The target is a DNA-directed RNA polymerase II subunit from Ranavirus, or possibly one domain of it.

Target sequence: MDPKLVENVAAMLSSRGCGSPCELKFRTWQDLGHECVNPPQGYAIWYASCPVAAPFMKRFEPEPDAVNLLIYETSITFDAVKKLAAIDNLETFPAASFQFNLAKLIPRHVLWKRLNDPGYPKGAKFYPRLLVSDPACKYHGFRRGDLVHVHPHDVYVVI

Starting binder: MSSFLRSKGAKRSFMTQYLLQFLAEFAKKNKLSSKKREELEEELKEILLPSYYKGDPKAFIKEMKKLKKKYKK

Backbone model:
């Protein structure tokens, strides 16, 4: 695995507030790729070295009680994309997403409130909108209804 | 680049997507060490973030094009 990719995955997790001071470590995951042995609490991290296609899908078992990150090195089929998108506790990323530290290259985004948090403001619908499909939302794991501080002075509602 | 970008969110989404496409294309064409990738990150940060913070896609693309020319060897 590329050491810079590992650093940039850790940077993403740090930007999500996962106090992750330790270097992420990976071990061989059968003939599929690598798995993280020291993920932040509540996470499971998988690196697929093979194509994410039907054979992979028959063998991949996401951790049921964690946020699963699946990073794929080569390719992913359209059918695999559809099946994986239906899994609520799974996020997928091409390995190319981690060639650079995105947290250094876009404005800082900080989660302020989730939809069901105490004190969620009644005026949330009047904030500027940020689509959940925005790459920054994917990077930070933002969900619909989230209120996000975007430095220096903006607040957005994710939709 | 389109003048159809009306909202703050759409402008920012466009600039973020443009940045990601640039980085993907750049990485395919260039074999970069970890040190060189870090140097590029610092240059991108210094040149591009002001345009990004202003929410000005036109200025952002202009700076990205200059950078692309600089690294075209």
């Amino acid at each position: 695995m590329d050491p810079k990719l590992v650093e940039n995955v850790a940077a993403m997790l740090s930007s999500r507030g996962c106090g992750s001071p330790c270097e992420l470590k990976f071990r061989t995951w059968q003939d599929l790729g690598h798995e993280c042995v020291n993920p932040p609490q509540g996470y499971a991290i998988w690196y697929a070295s093979c194509p994410v296609a039907a054979p992979f899908m028959k063998r991949f078992e996401p951790e049921p009680d964690a946020v699963n990150l699946l990073i794929y090195e080569t390719s992913i089929t359209f059918d695999a994309v559809k099946k994986l998108a239906a899994i609520d506790n799974l996020e997928t990323f091409p390995a190319a997403s981690f060639q650079f530290n995105l947290a250094k290259l876009i404005p800082r985004h900080v989660l302020w409130k989730r939809l069901n948090d105490p004190g969620y403001p009644k005026g949330a619908k009047f904030y500027p909108r940020l689509l959940v499909s925005d790459p920054a939302c994917k990077y930070h794991g933002f969900r619909r209804g989230d209120l996000v501080h975007v430095h220096p002075h903006d607040v957005y509602v994710v939709i | 680049m389109s003048s159809f970008l009306r909202s703050k969110g759409a402008k920012r989404s466009f600039m973020t997507q443009y940045l990601l496409q640039f980085l993907a294309e750049f990485a395919k064409k260039n074999k970069l060490s970890s040190k060189k990738r870090e140097e590029l990150e610092e240059e991108l940060k210094e040149i591009l973030l002001p345009s990004y913070y202003k929410g000005d896609p036109k200025a952002f693309i202009k700076e990205m094009k200059k950078l692309k020319k600089k690294y075209k060897k």

Every structure and outcome here is a computed prediction, not a laboratory measurement.

## Round 1: positions 37, 38, 41 and 42

The binder's second helix received Arg37Leu, Glu38Phe, Glu41Asp and Glu42Asp. Arg37 and Glu38 had formed salt bridges with the target's Asp2 and Lys4, respectively. Glu41 had touched target Phe100 and hydrogen-bonded to the Asn101 backbone, while Glu42 grazed Lys104.

Predicted affinity decreased sharply. No reliable binding arrangement emerged, perhaps because so many polar anchors were disturbed together.

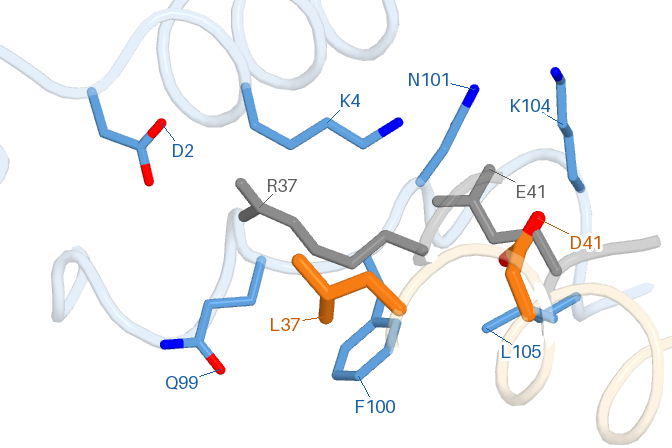
Glu41Asp and Arg37Leu near target Asp2, Lys4, Phe100 and Asn101, with old side chains gray, new ones orange and target residues blue. These views use one predicted model apiece and draw its polar contacts as dashes; only those that persist from model to model count as bonds in the text.

## Round 2: positions 37 and 52

Arg37Asp reversed the charge facing the target's Asp2, and Tyr52Lys replaced a ring lying against its Ile106 and Pro107.

The calculation disfavored the pair. Asp37 kept contact with target Phe100 but lost the salt bridge, and Lys52 found no lasting partner. Either loss could have mattered.

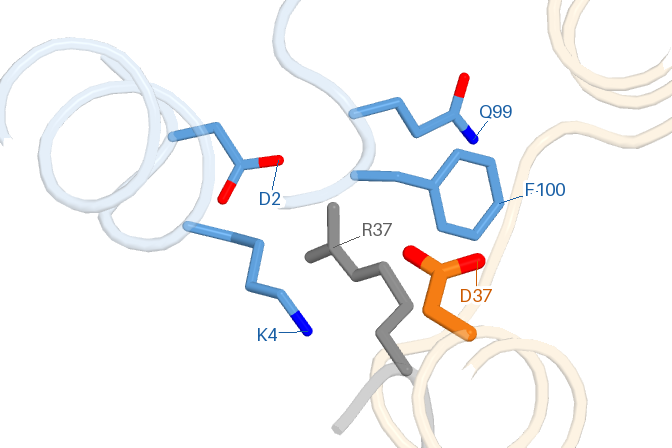
Arg37Asp beside target Asp2, Lys4, Gln99 and Phe100.

## Round 3: positions 9 and 23

Gly9Ala and Leu23Gly both altered the first helix. Gly9 had skimmed the target's Arg129, Asp134 and Tyr156, and Leu23 had rested on its Phe100.

This design came out ahead in the prediction and became the incumbent. Ala9 met target Tyr156, while the binder's Thr16 reached Leu102 and its Leu44 reached Phe100. Alanine may have steadied the helix, and removing leucine may have let the surfaces settle closer.

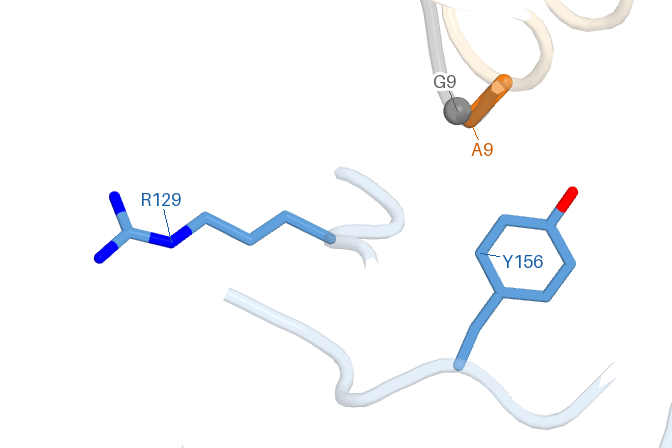
Gly9Ala beside target Arg129 and Tyr156.

## Round 4: positions 20 and 37

Leu20Phe enlarged a residue touching the target's Pro135. Arg37Lys changed the one bridging to its Asp2 and lying along Lys4 and Gln99.

The modelled interaction got weaker. Lys37 preserved the salt bridge and Phe20 added target Ser97, but the binder's Thr16 lost Leu102. The ring may have disturbed neighboring packing.

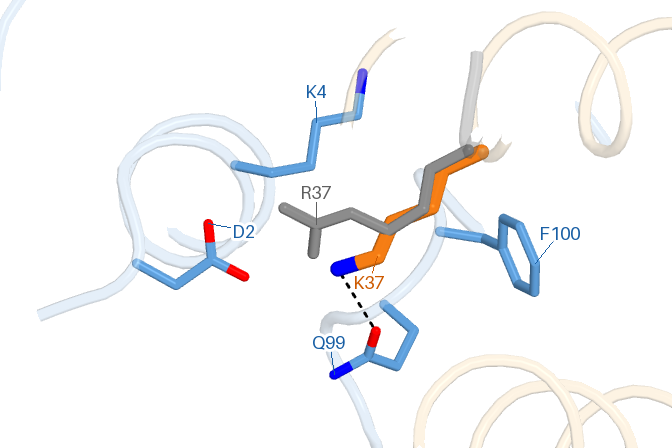
Arg37Lys among target Asp2, Lys4, Gln99 and Phe100.

## Round 5: positions 9 and 20

Ala9Ile and Leu20Glu replaced the residues contacting the target's Tyr156 and Pro135, respectively.

The pair was computed to be strongly unfavorable. The binder shifted, with Ile9 against target Arg129 and Glu20 hydrogen-bonded to Ser97, and its Lys8 lost a salt bridge to Asp154. Trading a hydrophobic contact for a charge at position 20 was a plausible cause.

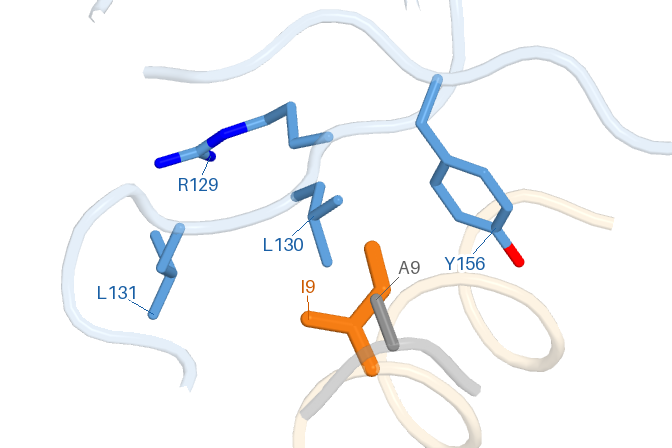
Ala9Ile near target Arg129, Leu131 and Tyr156.

## Round 6: positions 10 and 53

Ala10Glu changed a residue with no consistent partner. Tyr53Phe removed the hydroxyl from a loop residue touching the target's Pro107 and Pro152.

Predicted affinity increased, and both mutations were kept. Phe53 added target Val150, His153 and Tyr156, suggesting that a less polar ring nestled better there. Glu10 met target Leu131, Ala9 moved onto Arg129 and Leu131, and the binder's Arg12 hydrogen-bonded to the Arg129 backbone. Salt bridges to target Asp154 disappeared, so they were apparently dispensable.

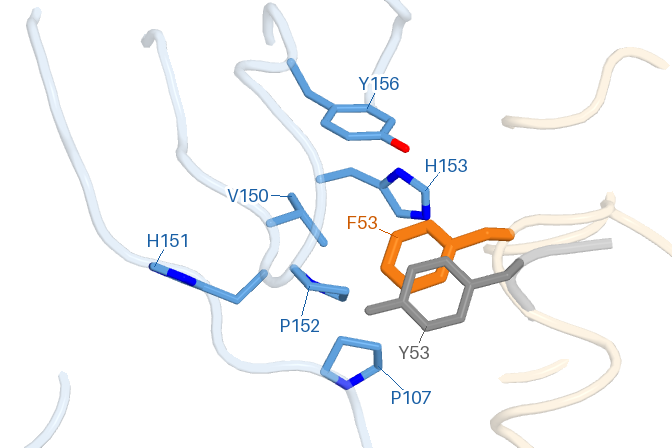
Tyr53Phe among target Pro107, Val150, Pro152, His153 and Tyr156, with the old binder laid onto the new pose.

## Round 7: positions 4 and 37

Phe4Gly removed a ring that made no regular target contact. Arg37His replaced an arginine now hydrogen-bonded to the target's Gln99 backbone and close to its similarly charged Lys4.

The prediction was essentially unchanged, and the incumbent stayed. His37 bonded to both the backbone and side chain of target Gln99 and touched Phe100, while the binder's Leu44 lost Leu105. These changes may have offset each other.

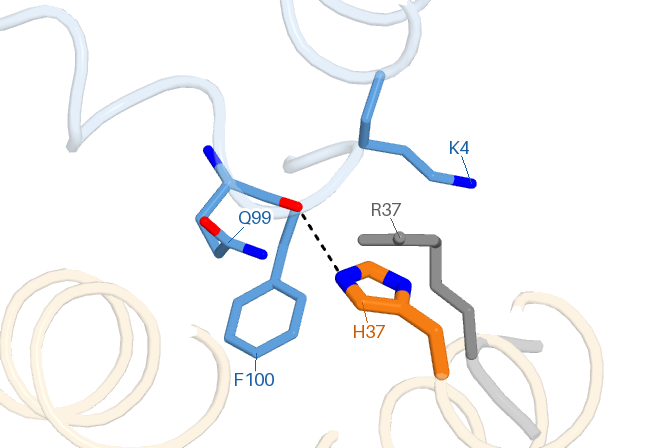
Arg37His beside target Lys4, Gln99 and Phe100.

## Round 8: positions 16 and 24

Thr16Ile and Ala24Phe added hydrophobic bulk to the first helix. Thr16 had touched the target's Pro135, and Ala24 had just brushed its Ala96.

The variant came out behind in the prediction. Ile16 added target Ile106 and Phe24 leaned on Ala96, but the binder's Phe22 left Phe100. The larger side chains may have held the helix away.

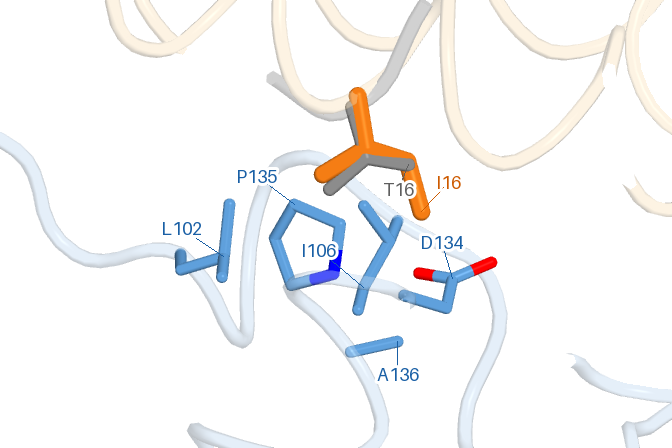
Thr16Ile near target Leu102, Ile106 and Pro135.

## Round 9: positions 26 and 44

Next came Phe26Leu and Leu44Met. Phe26 had made glancing contact with the target's Gln99, while Leu44 sat against its Phe100 and Leu105.

The calculation favored this combination, making it the incumbent. Leu26 had no stable partner, and Met44 retained only target Phe100. Nearby, Ala24 reached target Gln99, and Arg37 bonded to Gln99 and regained its bridge to Asp2. Flexible methionine may have eased the fit, though neither mutation was tested alone.

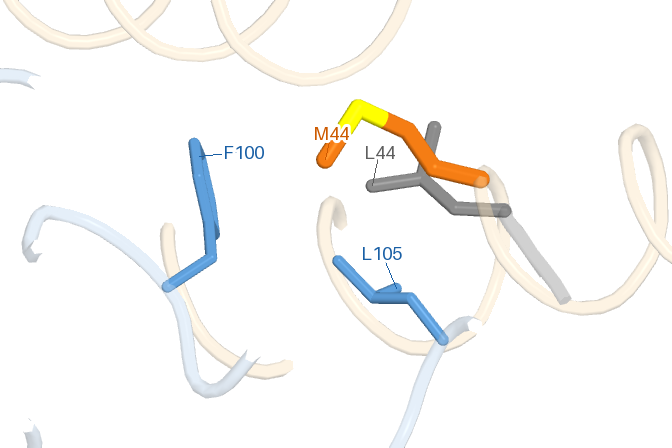
Leu44Met beside target Phe100 and Leu105.

## Round 10: positions 24 and 44

Ala24Lys and Met44Lys introduced positive charges. Ala24 had touched the target's Ala96 and Gln99, and Met44 its Phe100.

The modelled interaction got much weaker. Lys24 lay against target Phe100, Lys44 against Leu105, and the binder's Arg37 lost Asp2. Charged groups probably suited this hydrophobic patch poorly, since burying them strips away their water.

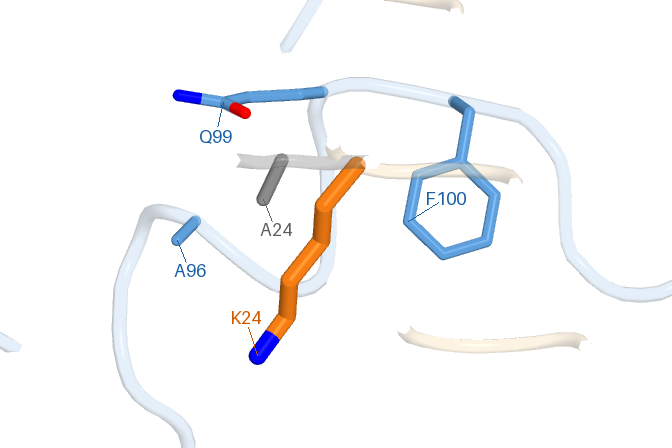
Ala24Lys near target Ala96, Gln99 and Phe100.

## Round 11: positions 10 and 24

Glu10Trp replaced a residue resting on the target's Leu131, and Ala24Val enlarged the one beside its Ala96 and Gln99.

Predicted affinity decreased. Trp10 reached nothing beyond target Leu131, while Val24 and the binder's Arg37 both lost interactions with Gln99. Even valine may have been too bulky at position 24.

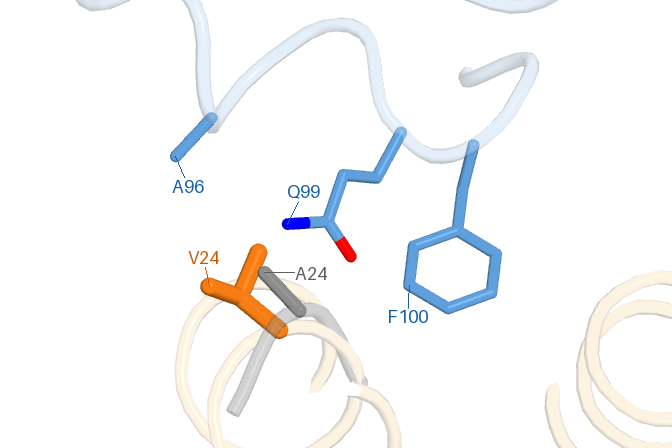
Ala24Val beside target Ala96, Gln99 and Phe100.

## Round 12: positions 49 and 52

Leu49Val and Tyr52Asp altered the end of the second helix. Both original residues had covered the target's Ile106 and Pro107, and Tyr52 also hydrogen-bonded to its His109.

The calculation heavily disfavored the result. Neither replacement held on to the target, and the binder's Leu19 and Leu20 lost contacts too. The shorter side chains probably left a key hydrophobic surface uncovered.

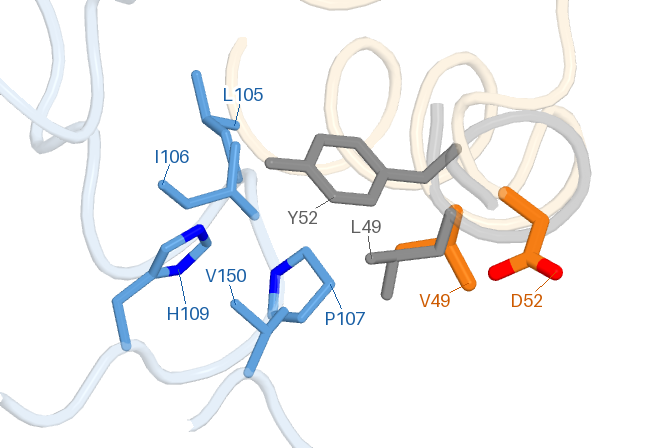
Tyr52Asp and Leu49Val near target Ile106, Pro107 and His109.

## Round 13: positions 13, 37, 45 and 48

This round combined Ser13Ala, Arg37His, Lys45Arg and Leu48Met. Ser13 had touched the target's Asp134, and Arg37 its Asp2, Lys4 and Gln99. Lys45 had lain along target Leu105, while Leu48 only skirted Leu105 and Ile106.

The set was computed to be favorable and was carried forward. Ala13 hydrogen-bonded through its backbone to target Asp134, His37 engaged Gln99 and Phe100, Arg45 bonded to the Lys104 backbone, and Met48 reached Ile106. Since histidine had brought no clear gain in round 7, the benefit may have come from the other mutations or their combination.

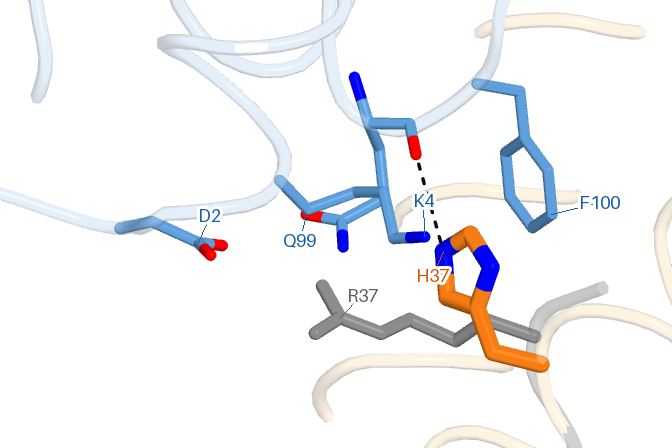
Arg37His among target Asp2, Lys4, Gln99 and Phe100.

## Round 14: positions 10 and 23

Glu10Phe and Gly23Phe installed aromatic rings. Glu10 had contacted the target's Leu131, and Gly23 had only grazed its Phe100.

The design fell far behind in the prediction. Each ring touched the same partner, but the binder's Thr16, Ala27 and Lys28 lost target Leu102, Phe100 and Gln99, respectively. Consistent with round 3, bulk at position 23 seemed to wedge the surfaces apart.

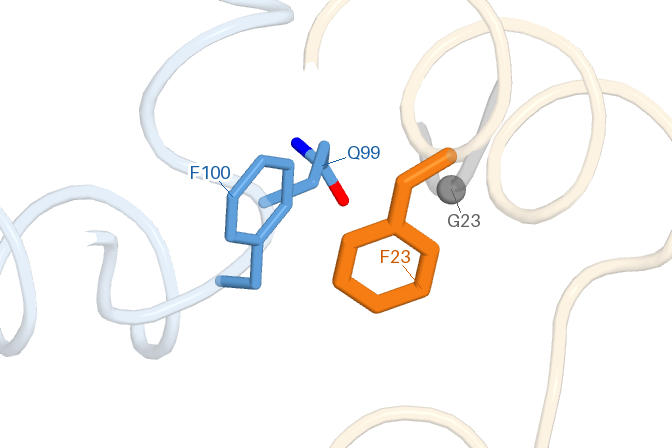
Gly23Phe beside target Gln99 and Phe100.

## Round 15: positions 13, 24, 44 and 53

The mutations were Ala13Met, Ala24Pro, Met44Arg and Phe53Ser. On the target, Ala13 had contacted Asp134; Ala24, Ala96 and Gln99; Met44, Phe100 and Leu105; and Phe53, Pro107, Val150 and His153.

Predicted affinity decreased steeply. Met13 spread onto target Leu131 and Ser133 but lost the hydrogen bond, Pro24 moved to Phe100, Arg44 kept only Leu105, and Ser53 disengaged. A helix-disrupting proline, a misplaced charge and a missing ring could each have contributed.

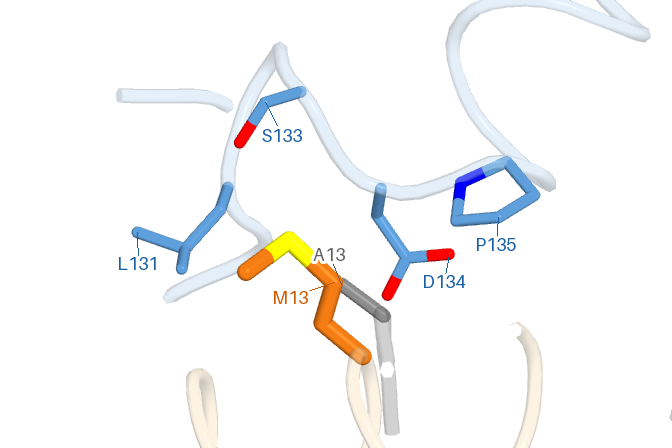
Ala13Met near target Leu131, Ser133 and Asp134.

## Round 16: positions 23 and 49

Gly23Ser added a small side chain at the edge of the target's Phe100. Leu49Tyr enlarged a residue covering its Ile106 and Pro107.

The modelled interaction weakened. Ser23 touched target Phe100, and Tyr49 added Leu105 and a bond to the Ile106 backbone. However, the binder's Tyr52 lost Ile106, and its His37 and Glu41 lost hydrogen bonds. The newcomers may have displaced well-seated neighbors.

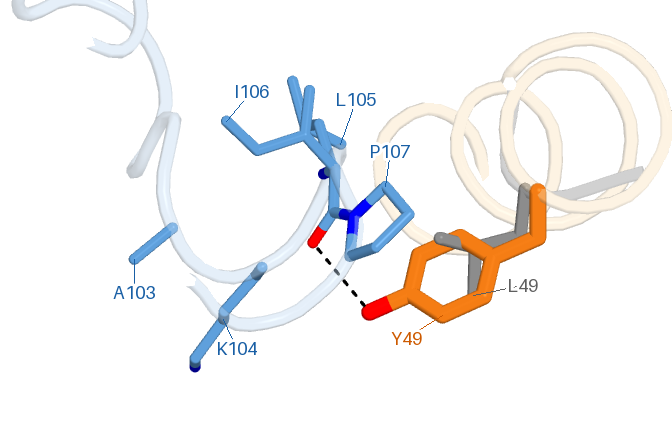
Leu49Tyr beside target Leu105, Ile106 and Pro107.

## Round 17: positions 9 and 19

Ala9Tyr changed the residue against the target's Arg129 and Leu131, and Leu19Ile the one against its Leu105.

The calculation showed no clear preference, so the incumbent remained. Both replacements kept their partners, and Tyr9 also reached target Ile159. Position 9 apparently had room for a ring, suggesting that size alone did not explain round 5.

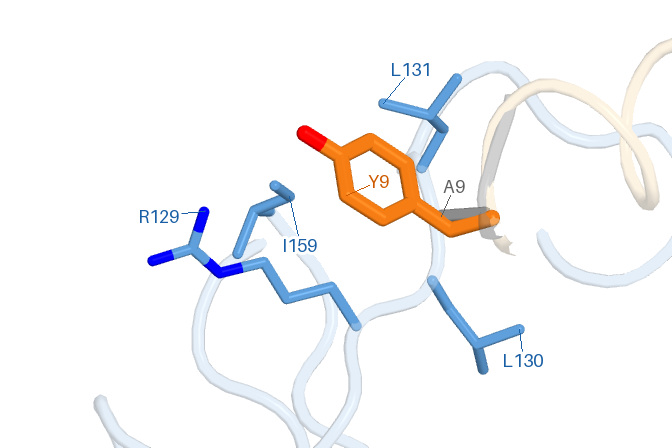
Ala9Tyr near target Arg129, Leu131 and Ile159.

## The final design and the target's preferences

The best design came from round 13 and included the mutations from rounds 3, 6 and 9. It came out far ahead of the start in the prediction, with a confidently modelled interface.

Final binder: MSSFLRSKAEKRAFMTQYLLQFGAELAKKNKLSSKKHEELEEEMREIMLPSYFKGDPKAFIKEMKKLKKKYKK

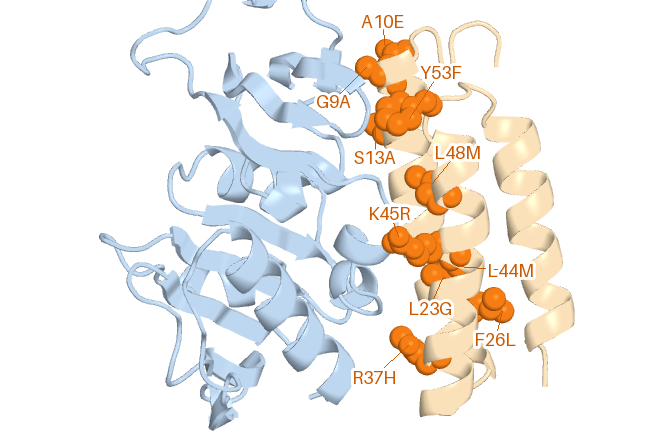
The final complex, with the target pale blue, the binder pale orange and side chains that differ from the start as orange spheres.

Because mutations always came in groups, individual preferences remain inferences. The predictions favor hydrophobic coverage of the target's Phe100, Leu102, Leu105, Ile106, Pro107 and Pro135, supplied by binder Leu19, Leu20, Leu40, Met44, Met48 and Leu49, with help from Thr16. They also favor aromatic Tyr52 and Phe53 around target Pro107.

Small residues appear to suit the close approaches: binder Gly23 and Ala24 near target Gln99 and Phe100, and Ala13 at Asp134. In the favored model, binder Arg12, His37, Glu41 and Arg45 secure the edges through hydrogen bonds to the target backbone.

The predictions argue against charge at binder positions 20, 44 and 52, bulk at 23 and 24, aromatic rings at 10, and shortening 49 or 53. A new contact was often not enough when neighboring residues lost theirs.